# An antibody Fv against a carboxymuconolactone decarboxylase-like protein

A helical methionine, reached by both antibody chains in the starting model, marks this site on a carboxymuconolactone decarboxylase-like domain-containing protein. The structures are computed, as is every verdict on whether binding rises, falls or holds; nothing is measured.

Target: MKTRINYAKASPEAFKAVMALENYVQSSGLEHRFIHLIKLRASIINGCAFCVDMHVKESRHDGLSEQWINLMSVWRESPVYTEQERALLGWVDAVTKIAETGAPDDAFETLRAHFSDEEIVKITVAIGAINTWNRIAVGFRSQHPVEAAAKAA

Starting Fv: VH: QVQLVESGGGLVQPGGSLRLSCAASGFTFSDFSMSWVRQAPGKGLEWVSAINGYIDASYYADSVKGRFTISRDNSKNTLYLQMNSLRAEDTAVYYCARYGSVSSPLSGFGVWGQGTLVTVSS VL: QSALTQPASVSGSPGQSITISCTGTSSDFENFLNFSWYQQHPGKAPKLMIYGVSRRPSGVSNRFSGSKSGNTASLTISGLQAGDEADYYCSSFDVSKMQQVFGTGTKVEIK

In silico complex, binder last:
């Protein structure tokens, strides 16, 4: 596979605009666990290998368990997520697939049971931010690093 | 254990060149964005340059643009700083630093080397 | 354009709390949003104390806390101890320039 466009070099100003949105998300006060959840789940839905590789590593570095990370793709079937995390996952799914779902009332009311109005706005902006990165990375075929296979001893 | 070790500092005349190296160990080097930060004797910290781990992008302070080049060799787990057209005001201890998150320059510097001294003097 | 300005020094007595400010001079969409703080003892490399405005890395005492209000970030050291005597730097990434910026530095002195 080959990268279609190096977007950071082709349009530094467009890259800065997306980085400014990311800078907000990282300074929003949202717990990092929620930011990792949002980024990883949306990236899985959008099929962004570059993003999934990155956010698995970021989650792992921040102490999220392998089980929590690995079961995100099938989260509805797993008991490892708290009710609060499940509410958030449902909203990530609904908003990421918004053209299909219309962000339905049941997903929103479930979310509202766990988060304040201010937090819900921050969460939704964070979902938008990662979806923007997913579109750029998939659309321009960004390539993740390929690690050398570990040798079993 | 995560470790960064700088080398290549020394005494050089104005207008000269040096190449600094930073050997990384204890982590997957290719994943992380890396930076050079310098500190003149008795002065504060000054950011010099950074290079992304995932995105092919490099960034420079205005004071060094056009004179310094940051690069990395992921096969050698080594970060480099090529310094050309050196000036007296480039005299400093140069630190190699790793960003705290896997790829983002929006995190802090979680890992630092011990620094290497560059002296630019006639 | 914008620099991060810190007081040159702050002093306190053992057991007291002190706060170090870090202020950006520009507010054009708050270019400085994400802040980190570094402690540096003489002759040593800096150590990350706070990142993401208020987060502590593993191994950093909960006596250190970070906050932000407007364009000013703050580092608070509670229960001040002799080992806290050091230089402290804030830092933030200026997205408009795609450059990291360090604050001017603050010397913390214990009376």
């Amino acid at each position: 596979m080959k990268t279609r466009i190096n977007y950071a070099k082709a349009s530094p100003e467009a890259f800065k605009a997306v980085m400014a949105l990311e800078n907000y998300v990282q300074s929003s006060g949202l717990e990092h666990r929620f930011i990792h959840l949002i980024k990883l789940r949306a990236s899985i839905i959008n099929g962004c290998a570059f993003c999934v590789d990155m956010h698995v590593k970021e989650s792992r570095h921040d102490g999220l368990s392998e089980q929590w990370i690995n079961l995100m793709s099938v989260w509805r079937e797993s008991p490892v997520y708290t009710e609060q995390e499940r509410a958030l996952l449902g909203w990530v799914d609904a908003v990421t697939k918004i053209a299909e779902t219309g962000a339905p009332d049941d997903a929103f009311e479930t979310l509202r049971a766990h988060f304040s109005d201010e937090e819900i706005v921050k969460i939704t902006v964070a979902i938008g931010a990662i979806n923007t990165w997913n579109r750029i990375a998939v659309g321009f075929r960004s390539q993740h690093p390929v690690e050398a296979a570990a040798k079993a001893a | 254990q995560v470790q960064l070790v700088e080398s290549g500092g020394g005494l050089v005349q104005p207008g000269g060149s040096l190449r600094l190296s930073c050997a990384a160990s204890g982590f997957t080097f290719s994943d992380f964005s890396m930076s050079w930060v310098r500190q003149a004797p008795g002065k504060g910290l000054e950011w010099v340059s950074a290079i992304n781990g995932y995105i092919d992008a490099s960034y420079y302070a205005d004071s060094v643009k056009g004179r310094f080049t940051i690069s990395r060799d992921n096969s050698k787990n080594t970060l480099y700083l090529q310094m050309n057209s050196l000036r007296a005001e480039d005299t400093a201890v140069y630190y190699c630093a790793r960003y705290g998150s896997v790829s983002s320059p929006l995190s802090g510097f979680g890992v630092w080397g011990q620094g290497t001294l560059v002296t630019v003097s006639s | 354009q914008s620099a991060l300005t810190q007081p040159a020094s702050v002093s306190g007595s053992p057991g007291q709390s002190i706060t170090i400010s870090c202020t950006g001079t520009s507010s054009d969409f708050e270019n400085f949003l994400n802040f980190s703080w570094y402690q540096q003892h003489p002759g040593k490399a800096p150590k990350l104390m706070i990142y993401g405005v208020s987060r502590r890395p593993s191994g950093v005492s909960n006596r250190f806390s970070g906050s932000k209000s407007g364009n000013t970030a703050s580092l608070t050291i509670s229960g001040l101890q002799a080992g806290d005597e050091a230089d402290y730097y804030c830092s933030s990434f200026d997205v408009s320039k795609m450059q990291q910026v360090f604050g001017t530095g603050t010397k913390v002195e214990i009376k």

That methionine is Met19. Binder residues carry H: or L: for the heavy or light chain, numbered sequentially along each; target residues have no prefix.

## The charged and polar rim

The first candidate pairs H:D31R with L:R55N. H:Asp31 forms a salt bridge with Lys57 but lies near Glu147, while L:Arg55 rests against His32 and hydrogen-bonds to it and to the Leu30 backbone. Predicted binding is weaker. The new arginine pairs with Glu147 but brings positive charge beside Lys57, and the asparagine keeps only the His32 bond. Either the exchanged repulsion or the shorter reach could be responsible.

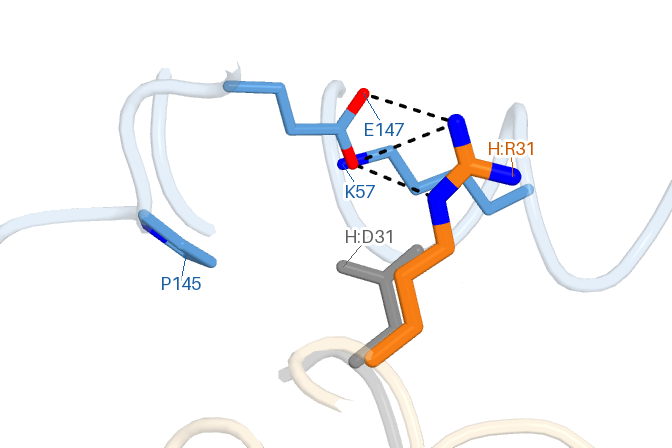
H:D31R beside Lys57, Pro145 and Glu147, with the old side chain gray, the new one orange and target residues blue. Each close-up shows one of several predicted models, with close polar atoms joined by dashes; the description keeps to bonds found in a majority of the models.

Next come L:N34Q and L:Y51K. L:Asn34 hydrogen-bonds to Asn23 and lies against Gln26 and Ser27; the framework residue L:Tyr51 grazes His32 and Asp62. Predicted binding is about the same, so the starting design stays. Glutamine retains the packing without the Asn23 bonds, and lysine finds no lasting partner, suggesting that those bonds are dispensable.

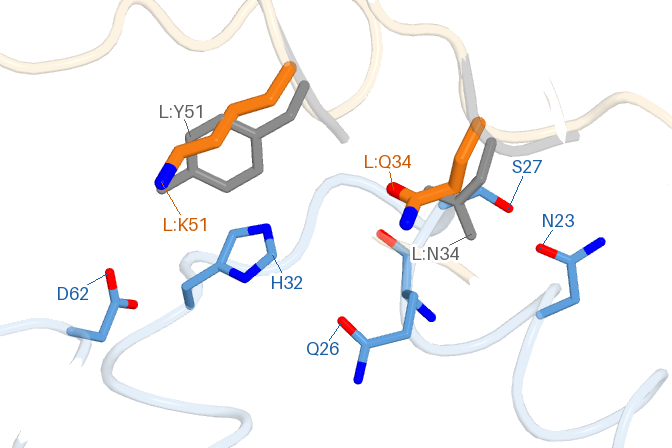
L:N34Q and L:Y51K with Asn23, Gln26, Ser27, His32 and Asp62.

## Phe15 and the Asn23 helix

H:N52L and H:S104T replace residues in CDR-H2 and CDR-H3 that have no consistent hold on the target. Predicted binding is stronger, and this becomes the running best. Leucine settles against Phe15 and threonine brushes Met19, although the H:Gly100 backbone bond to His61 disappears. Covering more hydrophobic surface is a plausible reason, but neither replacement is tested alone.

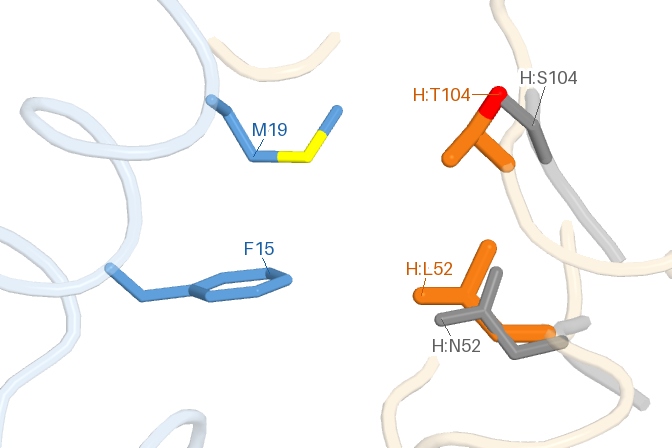
H:N52L and H:S104T with Phe15 and Met19.

In CDR-L1, L:L33K changes a leucine touching Asn23, and L:N34L changes the asparagine bonded to that same residue. The pair gives stronger predicted binding and is carried forward. Lysine still meets Asn23, while leucine lies against Gln26 and Ser27 without hydrogen bonds. Lysine may suit the polar surroundings, or leucine may be easier to strip of water than an amide; the contacts alone do not explain the gain.

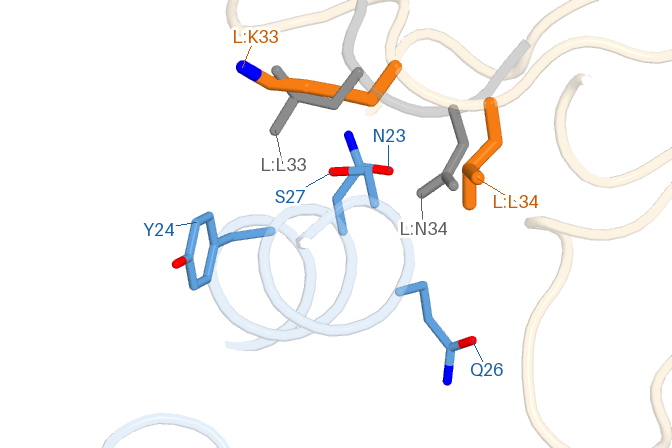
L:L33K and L:N34L with Asn23, Tyr24, Gln26 and Ser27.

## Around Met19, Phe50 and Glu58

The next candidate combines H:Y54W and H:L106S. H:Tyr54 contacts Phe50, Met54, His144 and Pro145 and hydrogen-bonds to Asp53 and Lys57; H:Leu106 touches Met19, Glu22 and Asn23. There is no clear change in predicted binding, and neither is kept. Tryptophan gives up the hydrogen bonds and sits among Phe15, Met19, Phe50 and Met54, serine leaves the target, and H:Ile55 shifts from Phe15 toward Tyr7. The new hydrophobic contacts may offset the losses.

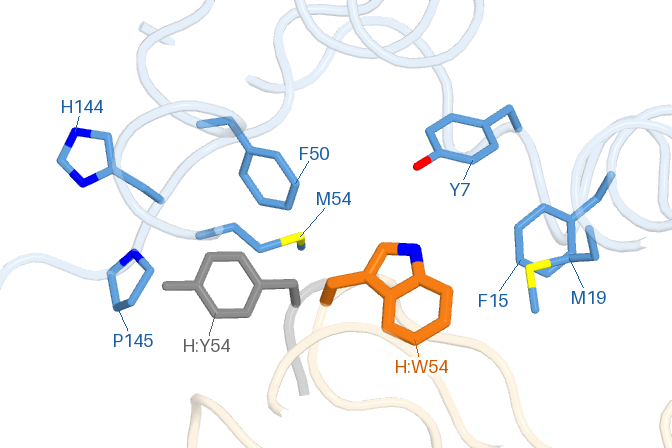
H:Y54W with Tyr7, Phe15, Met19, Phe50, Met54, His144 and Pro145.

H:P105L replaces a proline resting on Met19, while L:L34N reverts the leucine beside Gln26 and Ser27. Predicted binding holds level, leaving the running best in place. The Asn23 bonds return, H:Leu105 has no regular contact, and H:Ser101 and H:Val102 lose their bonds to Glu58. Either both replacements matter little here or their effects cancel.

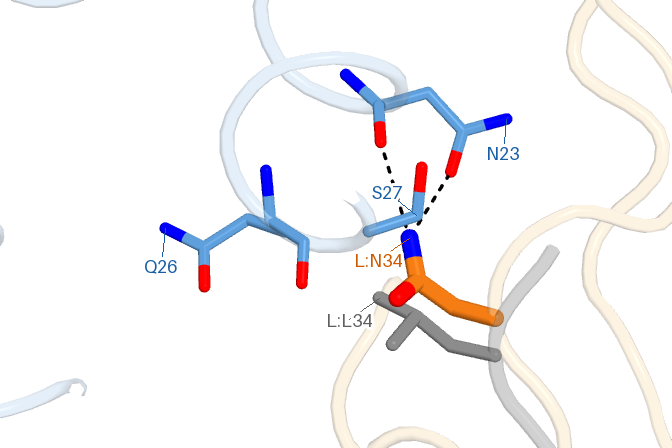
L:L34N with Asn23, Gln26 and Ser27.

H:Y59L and H:S103I follow. H:Tyr59 only skims Ala8 and Phe15, whereas H:Ser103 touches Met54 and bonds to Glu58 through both side chain and backbone. Predicted binding is essentially unchanged, and the pair is set aside. Leucine falls out of contact; isoleucine keeps the backbone bond and lies against Met54, His55 and Glu58. Extra packing may compensate for the missing hydroxyl.

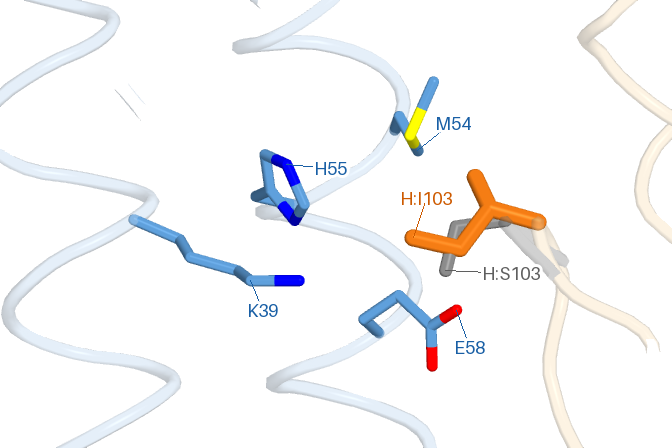
H:S103I with Lys39, Met54, His55 and Glu58.

H:F32L alters a ring lying against His61, and H:Y54P alters the tyrosine spanning Phe50, Asp53, Lys57 and the His144 loop. Predicted binding is much weaker, so both are dropped. Leucine loses His61, proline retains only Phe50 and Met54, and nearby H:Asp56 loses its links to Asn6 and Lys9. Proline probably both vacates space and distorts CDR-H2, though the loss at His61 may contribute.

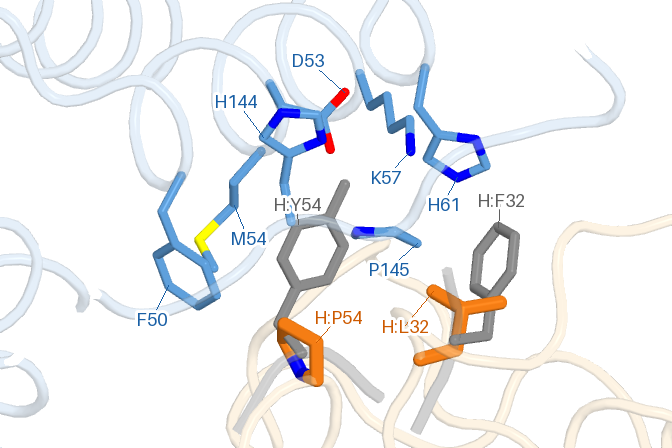
H:F32L and H:Y54P with Phe50, Asp53, Met54, Lys57, His61, His144 and Pro145.

H:V102A and H:S103A trim neighboring CDR-H3 residues that both bond to Glu58, the serine also touching Met54. Predicted binding stays about level, and the running best stands. H:Ala102 is left with a glancing touch on Glu58, and H:Ala103 contacts just Met54. The Glu58 bonds appear to add little, perhaps because water serves that carboxylate equally well.

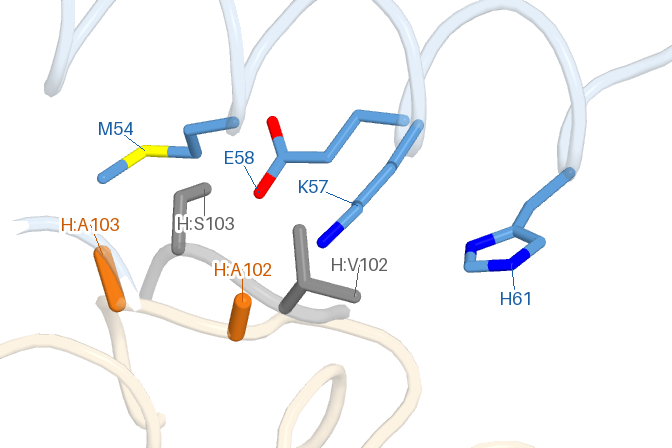
H:V102A and H:S103A with Met54, Lys57, Glu58 and His61.

## His61, Gln26 and their neighbors

H:G100Y gives a side chain to a glycine currently out of contact, and H:P105L again replaces the proline on Met19. Stronger predicted binding makes this the running best. Tyrosine lies against His61 and restores the backbone bond to it, while leucine stays off the target. Ring packing against histidine is the likeliest explanation, although the proline replacement cannot be excluded.

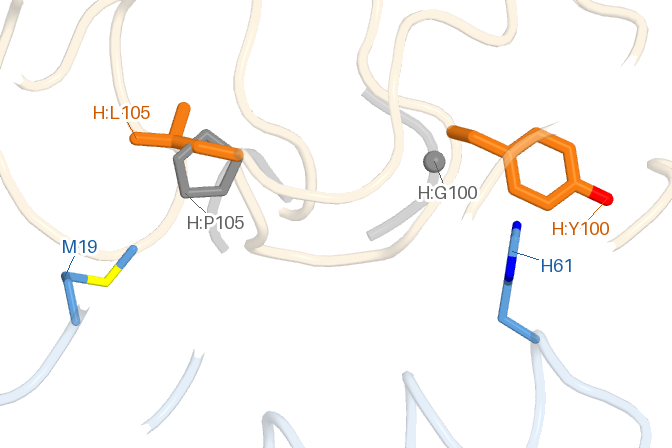
H:G100Y and H:P105L with Met19 and His61.

H:S103R and L:L34F enlarge the serine beside Met54 and Glu58 and the leucine against Gln26 and Ser27. Predicted binding is far weaker, and the candidate is discarded. Arginine reaches Phe50 and forms a salt bridge with Asp53, but approaches the like charge of Lys57; H:Tyr54 loses its hold on Asp53 and Met54. Phenylalanine keeps only Gln26. Arginine may crowd the tyrosine, and the new ring may also fit poorly.

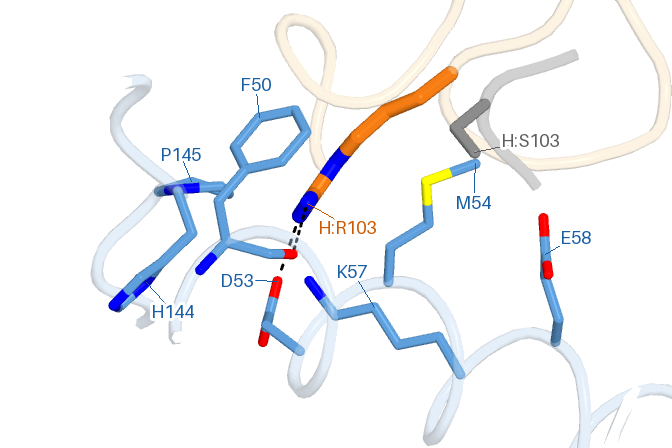
H:S103R with Phe50, Asp53, Met54, Lys57, Glu58, His144 and Pro145.

L:L34F is then paired with H:D56S, which replaces an aspartate that forms a salt bridge with Lys9 and a backbone bond with Asn6. Again predicted binding is much weaker, and neither is retained. Serine keeps the backbone bond but loses the salt bridge, a plausible cost. Phenylalanine touches Gln26 and Ser27 as leucine does, so the contacts show no fault there, yet its presence in both this drop and the previous one makes it suspect.

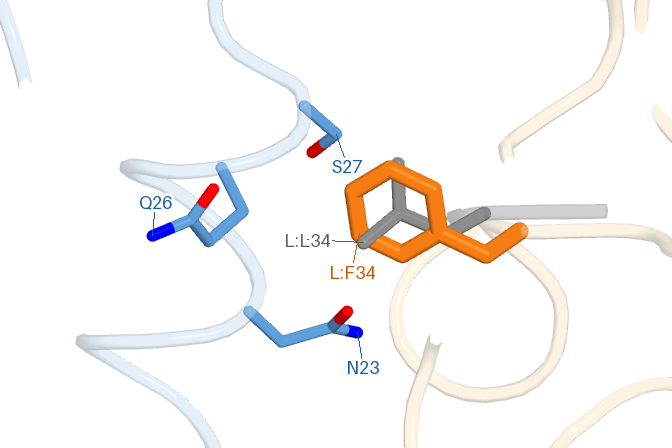
L:L34F with Asn23, Gln26 and Ser27.

H:S103A removes the hydroxyl bonded to Glu58, and L:K33N shortens the lysine against Asn23. Predicted binding is comparable, so the running best remains. Alanine still touches Met54, while asparagine only grazes Asn23 and Ser27. Neither the hydroxyl nor the lysine's charge seems essential.

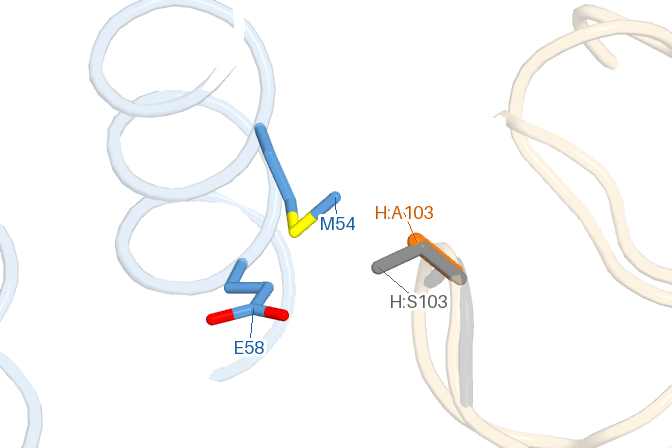
H:S103A with Met54 and Glu58.

H:Y100P replaces the tyrosine on His61, and L:L34N the leucine at Gln26 and Ser27. The result is weaker predicted binding, and the pair is dropped. Asparagine regains its Asn23 bonds, but proline, lacking both an aromatic ring and a backbone NH, loses His61. Because L:L34N earlier appeared in a neutral pair, the His61 loss is the more likely cause.

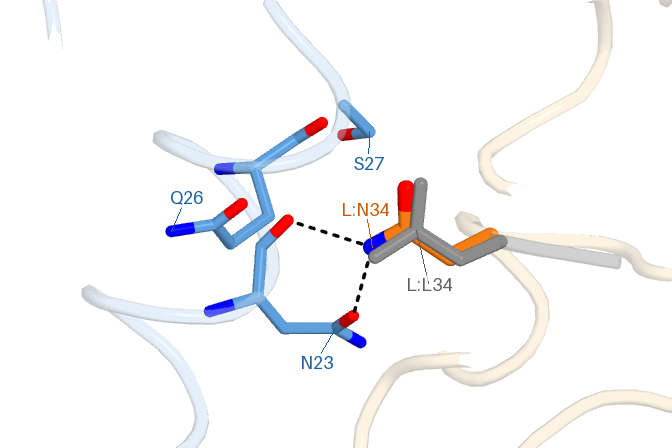
L:L34N with Asn23, Gln26 and Ser27.

## The whole interface

The best design overall carries H:N52L, H:G100Y, H:S104T, H:P105L, L:L33K and L:N34L. Its predicted binding is far stronger than that of the starting design, and the interface is modelled with confidence.

Final Fv: VH: QVQLVESGGGLVQPGGSLRLSCAASGFTFSDFSMSWVRQAPGKGLEWVSAILGYIDASYYADSVKGRFTISRDNSKNTLYLQMNSLRAEDTAVYYCARYYSVSTLLSGFGVWGQGTLVTVSS VL: QSALTQPASVSGSPGQSITISCTGTSSDFENFKLFSWYQQHPGKAPKLMIYGVSRRPSGVSNRFSGSKSGNTASLTISGLQAGDEADYYCSSFDVSKMQQVFGTGTKVEIK

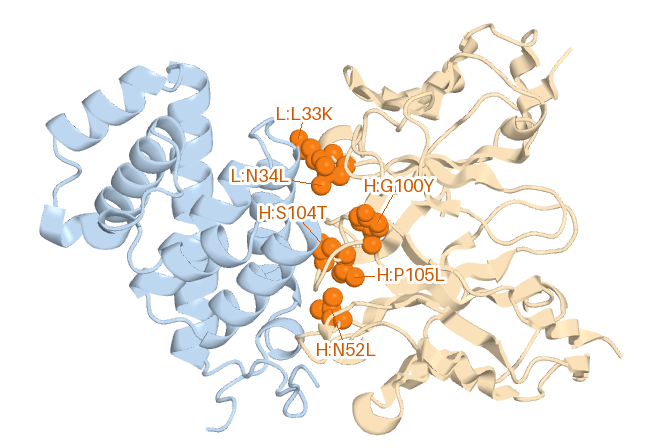
The final complex, with the target pale blue, the binder pale orange and side chains that differ from the start as orange spheres.

The predictions favor hydrophobic cover for Phe15, supplied by H:Leu52 and H:Ile55, and an aromatic residue at H:100 against His61. They favor a large ring at H:54 beside Phe50 and Met54, either tyrosine or possibly tryptophan, and a medium-sized residue at L:34, where leucine serves without bonding to Asn23. Keep H:Asp56 opposite Lys9, H:Asp31 opposite Lys57 and L:Arg55 by His32 and Asp62. L:Val95 and L:Met98 cover Met19 but are untested.

Hydrogen bonds to Asn23 and Glu58 look optional, and H:103 accepts serine, alanine or isoleucine. The predictions argue against proline at H:54 or H:100, arginine at H:103 and phenylalanine at L:34, with the caution that each is seen only alongside another replacement.